# Nanobody design trials against ClpS

The target was the ATP-dependent Clp protease adapter protein ClpS, from Gammaproteobacteria.

Target sequence: MNDEIVIIKASHDDTLVTPKTADPIVQEPPRYRVVLLNDDYTPMDFVVEVLQKFFGKSQHDAVRIMLEVHHQGRGVAGIFTPDIAETKAAMVNDYSRANGHPLTAVTERDD

Starting nanobody, numbered sequentially along the chain: DVQLQASGGGSVQAGGSLRLSCVASQNIFSFYQMGWYRQVPGSQRERVALIVRDKTFYAGSVEGRFTISRDNAKNSIYLQMNNLKPEDSAVYYCRAIRSREYWGQGTQVTVSS

Folding the sequences together gives this model.
Amino acid sequence: MNDEIVIIKASHDDTLVTPKTADPIVQEPPRYRVVLLNDDYTPMDFVVEVLQKFFGKSQHDAVRIMLEVHHQGRGVAGIFTPDIAETKAAMVNDYSRANGHPLTAVTERDD
Amino acid sequence: DVQLQASGGGSVQAGGSLRLSCVASQNIFSFYQMGWYRQVPGSQRERVALIVRDKTFYAGSVEGRFTISRDNAKNSIYLQMNNLKPEDSAVYYCRAIRSREYWGQGTQVTVSS
Repeated sequence: MNDEIVIIKASHDDTLVTPKTADPIVQEPPRYRVVLLNDDYTPMDFVVEVLQKFFGKSQHDAVRIMLEVHHQGRGVAGIFTPDIAETKAAMVNDYSRANGHPLTAVTERDD
Repeated sequence: DVQLQASGGGSVQAGGSLRLSCVASQNIFSFYQMGWYRQVPGSQRERVALIVRDKTFYAGSVEGRFTISRDNAKNSIYLQMNNLKPEDSAVYYCRAIRSREYWGQGTQVTVSS
């Protein structure tokens, strides 16, 4: 029986979105997922709370995503621009640490 | 950048003890999850122990034998490993994570039967 959680490094792209205003093809910033990682120690109701508090999920959707985290090892909490995704992940991690939980949010490109 | 230096590994007979240390280049423990992981060649790193503020968490295979602790004044975490078994042989890595993760360079633990 293997309970291990695969830790996925946050995607961190040095090639920033190229902000050009003169180009008729608008190059939108790349989108980033905020992903919650299962750790087998954070209470399930805390994960639901985090999803509602920081990602605006309904209770139904927060429970569904929490179950994905629990059963699949990870769950997508939301998709944002790079700056917002980083901010959301940091807020989750700060909140989790303040409450003594190892819940970890990471960012990765949404390709 | 946070730099982590792991040390304290070595060779020991089964049933023996070792204490690992990990020193951080700056005081980060208030905002970071800290932990110990281990890896046998050809396998993924596995979580051994975590410390989050004053709470500790352990893999089932080491619970009751290993103790993670920290000393904020020395910017260090420790892993006290008792009753070591050959299956505990691995390279042990310390880790700090918040929005980014940082790893120590690892320290080898070898347990002879």

All structures and binding effects described here were computed, not measured in a laboratory.

## Trial 1: F57K/R98L

Once F57K/R98L was in the sequence, predicted affinity was far lower than for the starting design, which remained the baseline. Phe57 in CDR2 had packed on target Tyr41 and Pro102, while Arg98 in CDR3 had formed a salt bridge with target Asp94 and a backbone hydrogen bond to Asn93. The variant could not be placed reliably. Losing the aromatic ring, the charge pair or both may have been responsible.

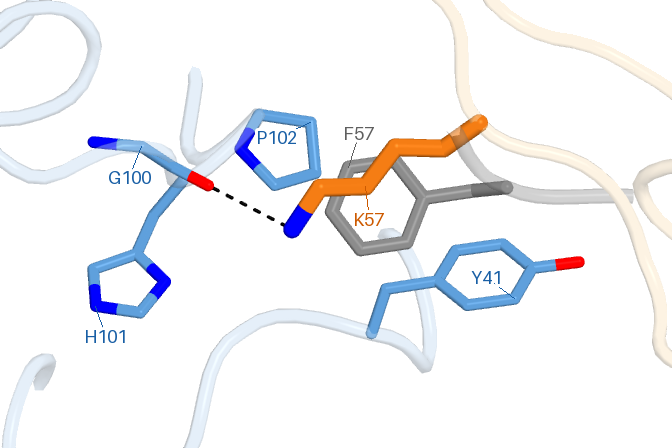
F57K near target Tyr41, Gly100, His101 and Pro102, with the old side chain gray, the new one orange and target residues blue. Dashes in these pictures mark polar contacts in a single prediction; the description keeps to bonds found in a majority of the models.

## Trial 2: R53S/R98P

Carrying R53S/R98P, the binder was severely impaired in predicted binding relative to the baseline. Arg53 in CDR2 had lain against target Arg97 and Ala98, hydrogen bonding to the latter's backbone. Serine has much less reach, while proline at binder position 98 removed both a charge and a backbone NH. No convincing pose emerged, and both changes were dropped.

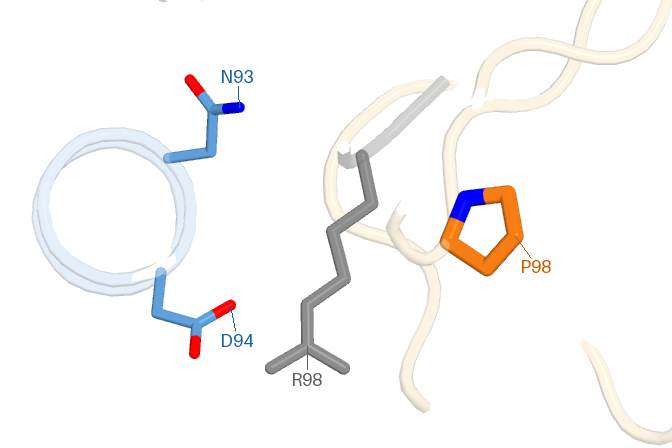
R98P overlaid on the earlier pose, beside target Asn93 and Asp94.

## Trial 3: F31L/Q33Y

F31L/Q33Y made the nanobody bind far worse in the prediction, and the baseline stood. In CDR1, Phe31 had only grazed target Arg97, but Gln33 had packed on Arg97 and Pro102 and hydrogen bonded to Thr104 and the Pro102 backbone. A rigid tyrosine would struggle to reproduce that amide's bonds, making Q33Y the likelier reason the model settled on no pose.

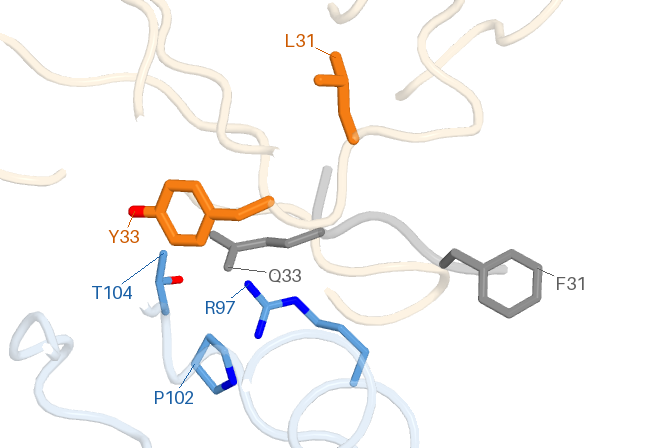
Q33Y and F31L with target Arg97, Pro102 and Thr104.

## Trial 4: Y32W/E101I

Y32W/E101I versus the baseline came out stronger in predicted binding, and it became the new baseline. Glu101 in CDR3 had made no lasting contact, whereas Ile101 packed on target Leu37, a natural hydrophobic partner. In CDR1, Tyr32 had brushed target Arg97, and Trp32 found no steady partner.

The pose also shifted. Binder Ser99 gained a backbone-to-backbone hydrogen bond with Thr107 on a target strand, while Gln33 and Leu50 stopped packing on target Pro102, and Val52 left target Gly100. The new strand contacts plausibly outweighed those losses, although neither change was tested alone.

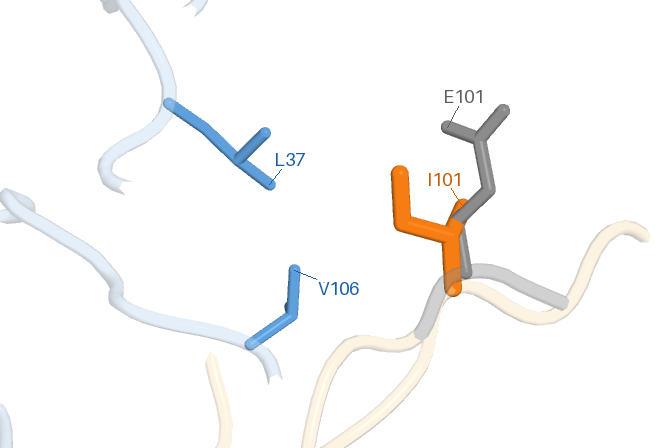
E101I near target Leu37 and Val106, with the old binder overlaid on the new pose.

## Trial 5: L50I/F57S

Next to the baseline, the L50I/F57S variant was predicted to bind far worse and was set aside. The CDR2 residues Leu50 and Phe57 had both rested on target Tyr41, with Phe57 also covering Pro102. The variant had no dependable pose. Small, polar serine would leave those rings exposed, echoing the loss of phenylalanine in trial 1.

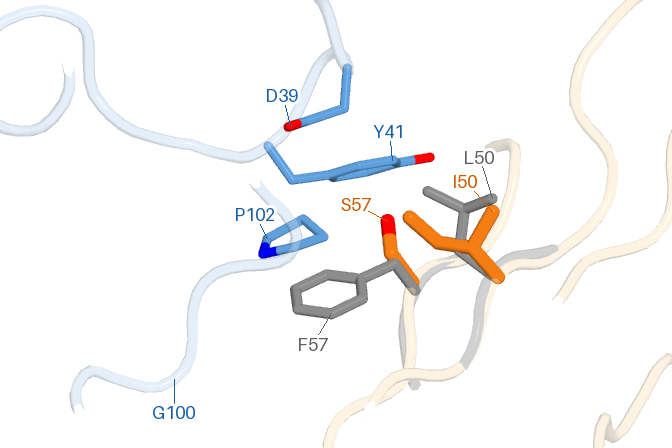
F57S and L50I overlaid on the earlier pose, with target Asp39, Tyr41, Gly100 and Pro102.

## Trial 6: L50V/K55N

With L50V/K55N in place, computed affinity fell sharply, so neither change was kept. Leu50 had packed on target Tyr41, and Lys55 in CDR2 on target Gly100. Both replacements were shorter and may have fallen short of those partners, but the variant's position was too uncertain to tell.

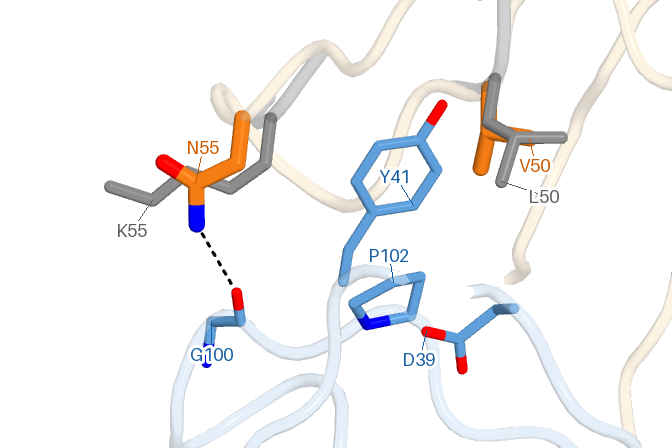
L50V and K55N with target Asp39, Tyr41, Gly100 and Pro102.

## Trial 7: L50I/S99K

Carrying L50I/S99K, the binder was impaired in modelled binding, and the baseline was retained. Ile50 kept the packing on target Tyr41 and added Pro102. Lys99 preserved the backbone bond to target Thr107 and reached Glu86, packing on it and forming a salt bridge. These added contacts did not explain the decline, though an exposed salt bridge often gains little over contact with water.

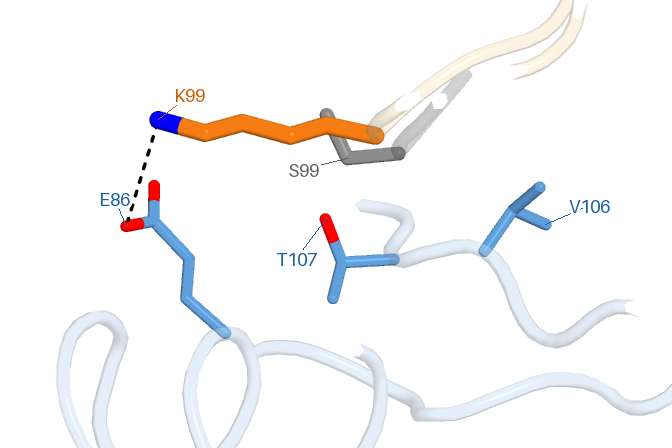
S99K with target Glu86, Val106 and Thr107.

## Trial 8: F31E/Q33D

F31E/Q33D made the binder far weaker in the prediction and was discarded. In the baseline, the Phe31 backbone hydrogen bonded to target Arg97, and Gln33 bonded to target Thr104 and the Pro102 backbone. No reliable complex was found. Aspartate is shorter than glutamine and cannot normally donate a hydrogen bond, and the added negative charges might also have been repelled by target Asp94.

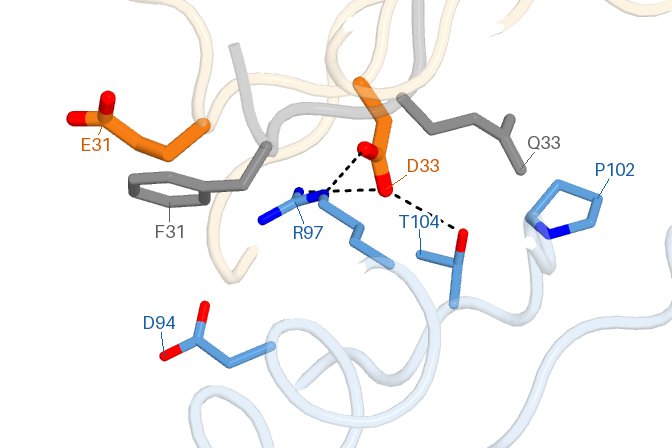
Q33D and F31E with target Asp94, Arg97, Pro102 and Thr104.

## Trial 9: K55Q/S99W

K55Q/S99W versus the baseline was weaker in computed binding and was not carried forward. Gln55 packed on target Gly100 as lysine had. Trp99 kept the backbone bond to target Thr107 and added packing on Ala89 and Ala90 in the target helix. Again, a larger residue at binder position 99 touched more surface, and the contacts gave no clear reason for the loss.

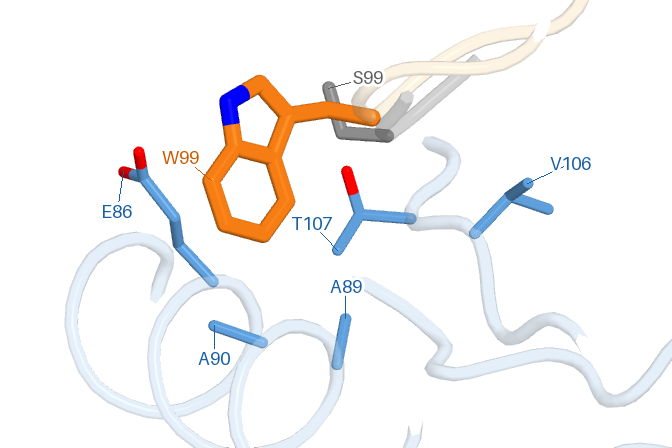
S99W with target Glu86, Ala89, Ala90, Val106 and Thr107.

## Trial 10: V52T/F57Y

Next to the baseline, which stayed in place, V52T/F57Y was expected to bind far worse. In CDR2, Thr52 packed on target Arg97 and Pro102 just as valine had. Tyr57 retained the packing on target Tyr41 and Pro102 and added a hydrogen bond to the Gly100 backbone. Burying hydroxyl groups can be costly, but the contacts themselves did not account for so large a drop.

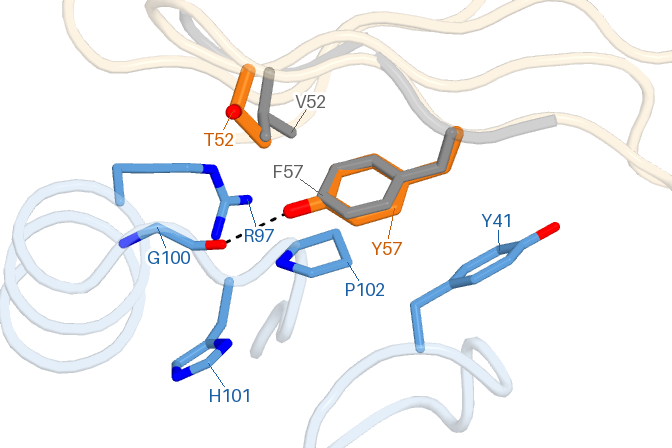
F57Y and V52T with target Tyr41, Arg97, Gly100, His101 and Pro102.

## Trial 11: F57Y/Y58I

Once F57Y/Y58I was introduced, predicted affinity was lower, and the baseline held. Tyr57 again added its bond to the target Gly100 backbone, and Ile58 in CDR2 kept tyrosine's backbone bond to target Tyr41. Elsewhere, binder Arg98 gained a backbone bond to target Asn93, and Ile101 packed on target Val106. These gains left the result unexplained, although F57Y, shared with trial 10, became a suspect.

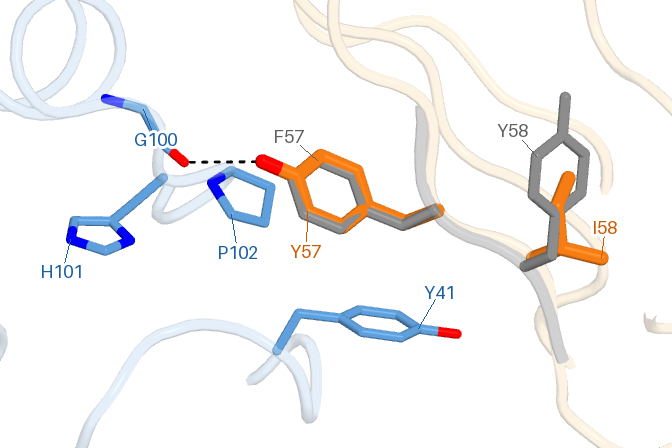
F57Y and Y58I with target Tyr41, Gly100, His101 and Pro102.

## Trial 12: F31L/I101E

Carrying F31L/I101E, the binder lost predicted binding strength, so the baseline was kept. Leu31 lacked Phe31's backbone bond to target Arg97 and only skimmed Asp94, Arg97 and Ala98. Restoring Glu101 removed the packing on target Leu37, and Ser99 lost its bond to target Thr107. Gln33 regained packing on target Arg97 and Pro102, and Leu50 on Pro102. This resembled the starting interface, suggesting that Ile101 helped hold CDR3 against the target strands.

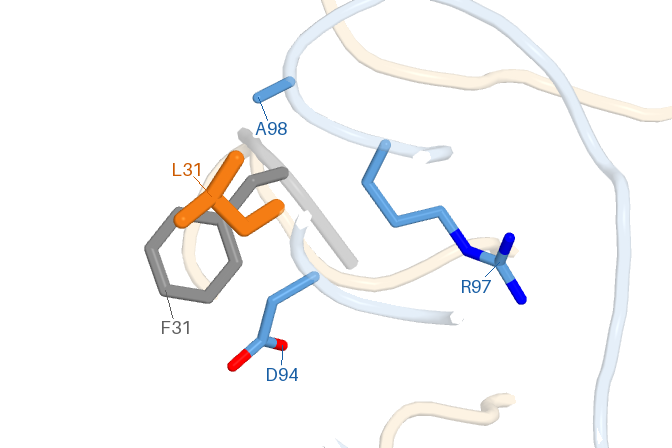
F31L near target Asp94, Arg97 and Ala98, with the old binder overlaid on the new pose.

## Trial 13: V52I/S99R

V52I/S99R made modelled binding far worse and was not adopted. Val52 had sat against target Arg97 and Pro102, and Ser99 had paired its backbone with target Thr107. The model could not confidently dock the variant. Isoleucine may have crowded a snug site, while arginine was another large replacement for Ser99, so either could have contributed.

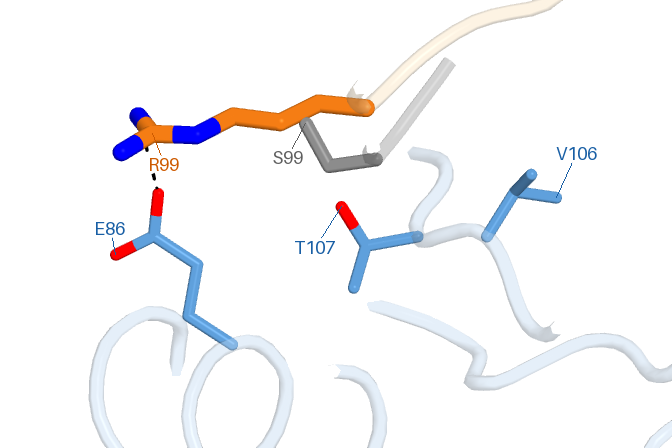
S99R with target Glu86, Val106 and Thr107.

## Trial 14: R53N/Y58F

R53N/Y58F versus the baseline was stronger in predicted binding and replaced it. Arg53 had packed on target Arg97, which Asn53 only lightly touched. Phe58 kept the backbone bond to target Tyr41, which needed no side-chain hydroxyl, and Lys55 gained a hydrogen bond to the target Gly100 backbone. Removing a positive charge beside Arg97 may have eased repulsion, though the two changes were not separated.

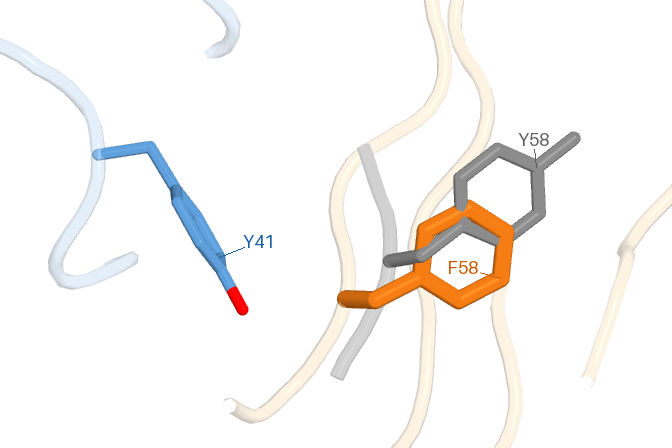
Y58F beside target Tyr41.

## Trial 15: N53Y/F57K

Next to the new baseline, N53Y/F57K bound far worse in the calculation and was dropped. Asn53 had made only slight contact with target Arg97, whereas Phe57 had covered target Tyr41 and Pro102. As in trial 1, a variant with Lys57 yielded no trustworthy pose. That pointed to the lost ring, without excluding a penalty from bulky Tyr53.

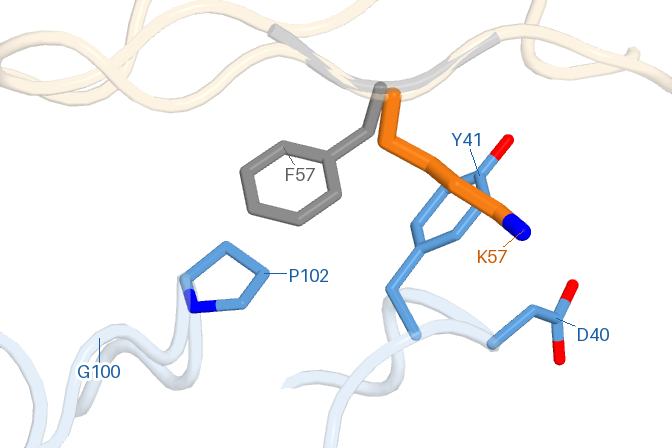
F57K overlaid on the earlier pose, with target Asp40, Tyr41, Gly100 and Pro102.

## Trial 16: F29L/V52T

Once F29L/V52T was in the sequence, predicted affinity was far higher, and this became the baseline. Neither Phe29 nor Leu29 in CDR1 touched the target steadily, and Thr52 kept valine's packing on target Arg97 and Pro102. However, Trp32 now packed on Ala90, Asn93 and Asp94 of the target helix. Binder Arg47 lost its packing on target Asp40, and Lys55 its bond to target Gly100.

Leu29 may have let CDR1 settle so that the broad tryptophan ring met the helix. V52T had also appeared in the much poorer variant of trial 10, so its own contribution remained uncertain.

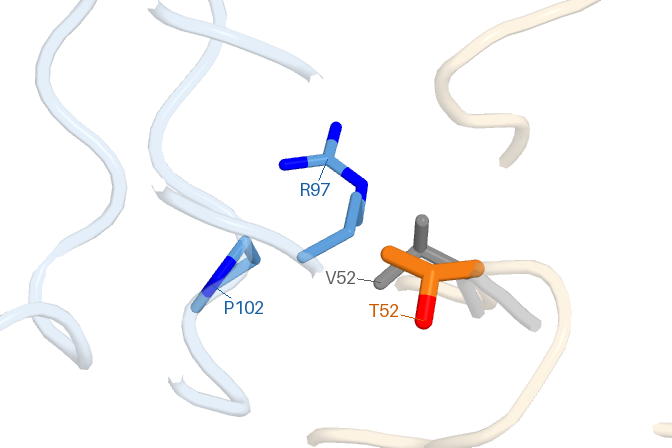
V52T with target Arg97 and Pro102.

## Trial 17: Q33D/I101E

Carrying Q33D/I101E, the binder was greatly impaired in predicted binding, and the baseline was unchanged. Gln33 had hydrogen bonded to target Thr104 and the Pro102 backbone, and Ile101 had packed on target Leu37. Carboxylates were poor substitutes for either an amide donor or a hydrophobic side chain, which probably explained why no credible pose remained.

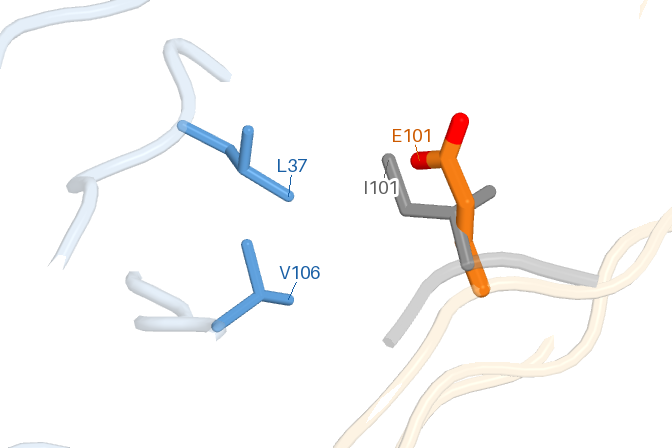
I101E overlaid on the earlier pose, near target Leu37 and Val106.

## The resulting design and what ClpS favored

The best design came from trial 16 and carried F29L/Y32W/V52T/R53N/Y58F/E101I. It was predicted to bind far better than the start, with a confidently modelled interface.

Final sequence: DVQLQASGGGSVQAGGSLRLSCVASQNILSFWQMGWYRQVPGSQRERVALITNDKTFFAGSVEGRFTISRDNAKNSIYLQMNNLKPEDSAVYYCRAIRSRIYWGQGTQVTVSS

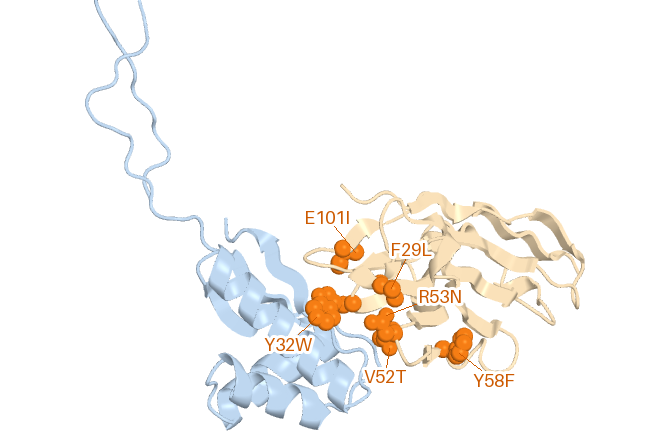
The final complex, with the target pale blue, the binder pale orange and side chains differing from the start as orange spheres.

The predictions favored nonpolar cover for target Tyr41, supplied by Leu50 and Phe57, with the phenylalanine also covering Pro102. Framework Arg47 packed on target Asp39 and Tyr41, formed a salt bridge with Asp40 and bonded to the Asn38 and Asp39 backbones, although it was never varied. Binder residues 58 and 59 held Tyr41 through their backbones.

Around target Pro102 and Thr104, the favored arrangement was a hydrogen-bonding amide at Gln33, a compact side chain at binder position 52 and Ile97 against Thr104, with Lys55 resting on target Gly100. The target helix took a broad aromatic, Trp32, and the strands took hydrophobic Ile101 on Leu37 and small Ser99 pairing with Thr107.

The predictions disfavored variants that replaced Phe57, even with tyrosine, or altered Gln33 or Leu50, enlarged Ser99 or returned glutamate to binder position 101. Because changes always came in pairs, these preferences remained inferences, and extra contacts alone were no assurance of better predicted binding.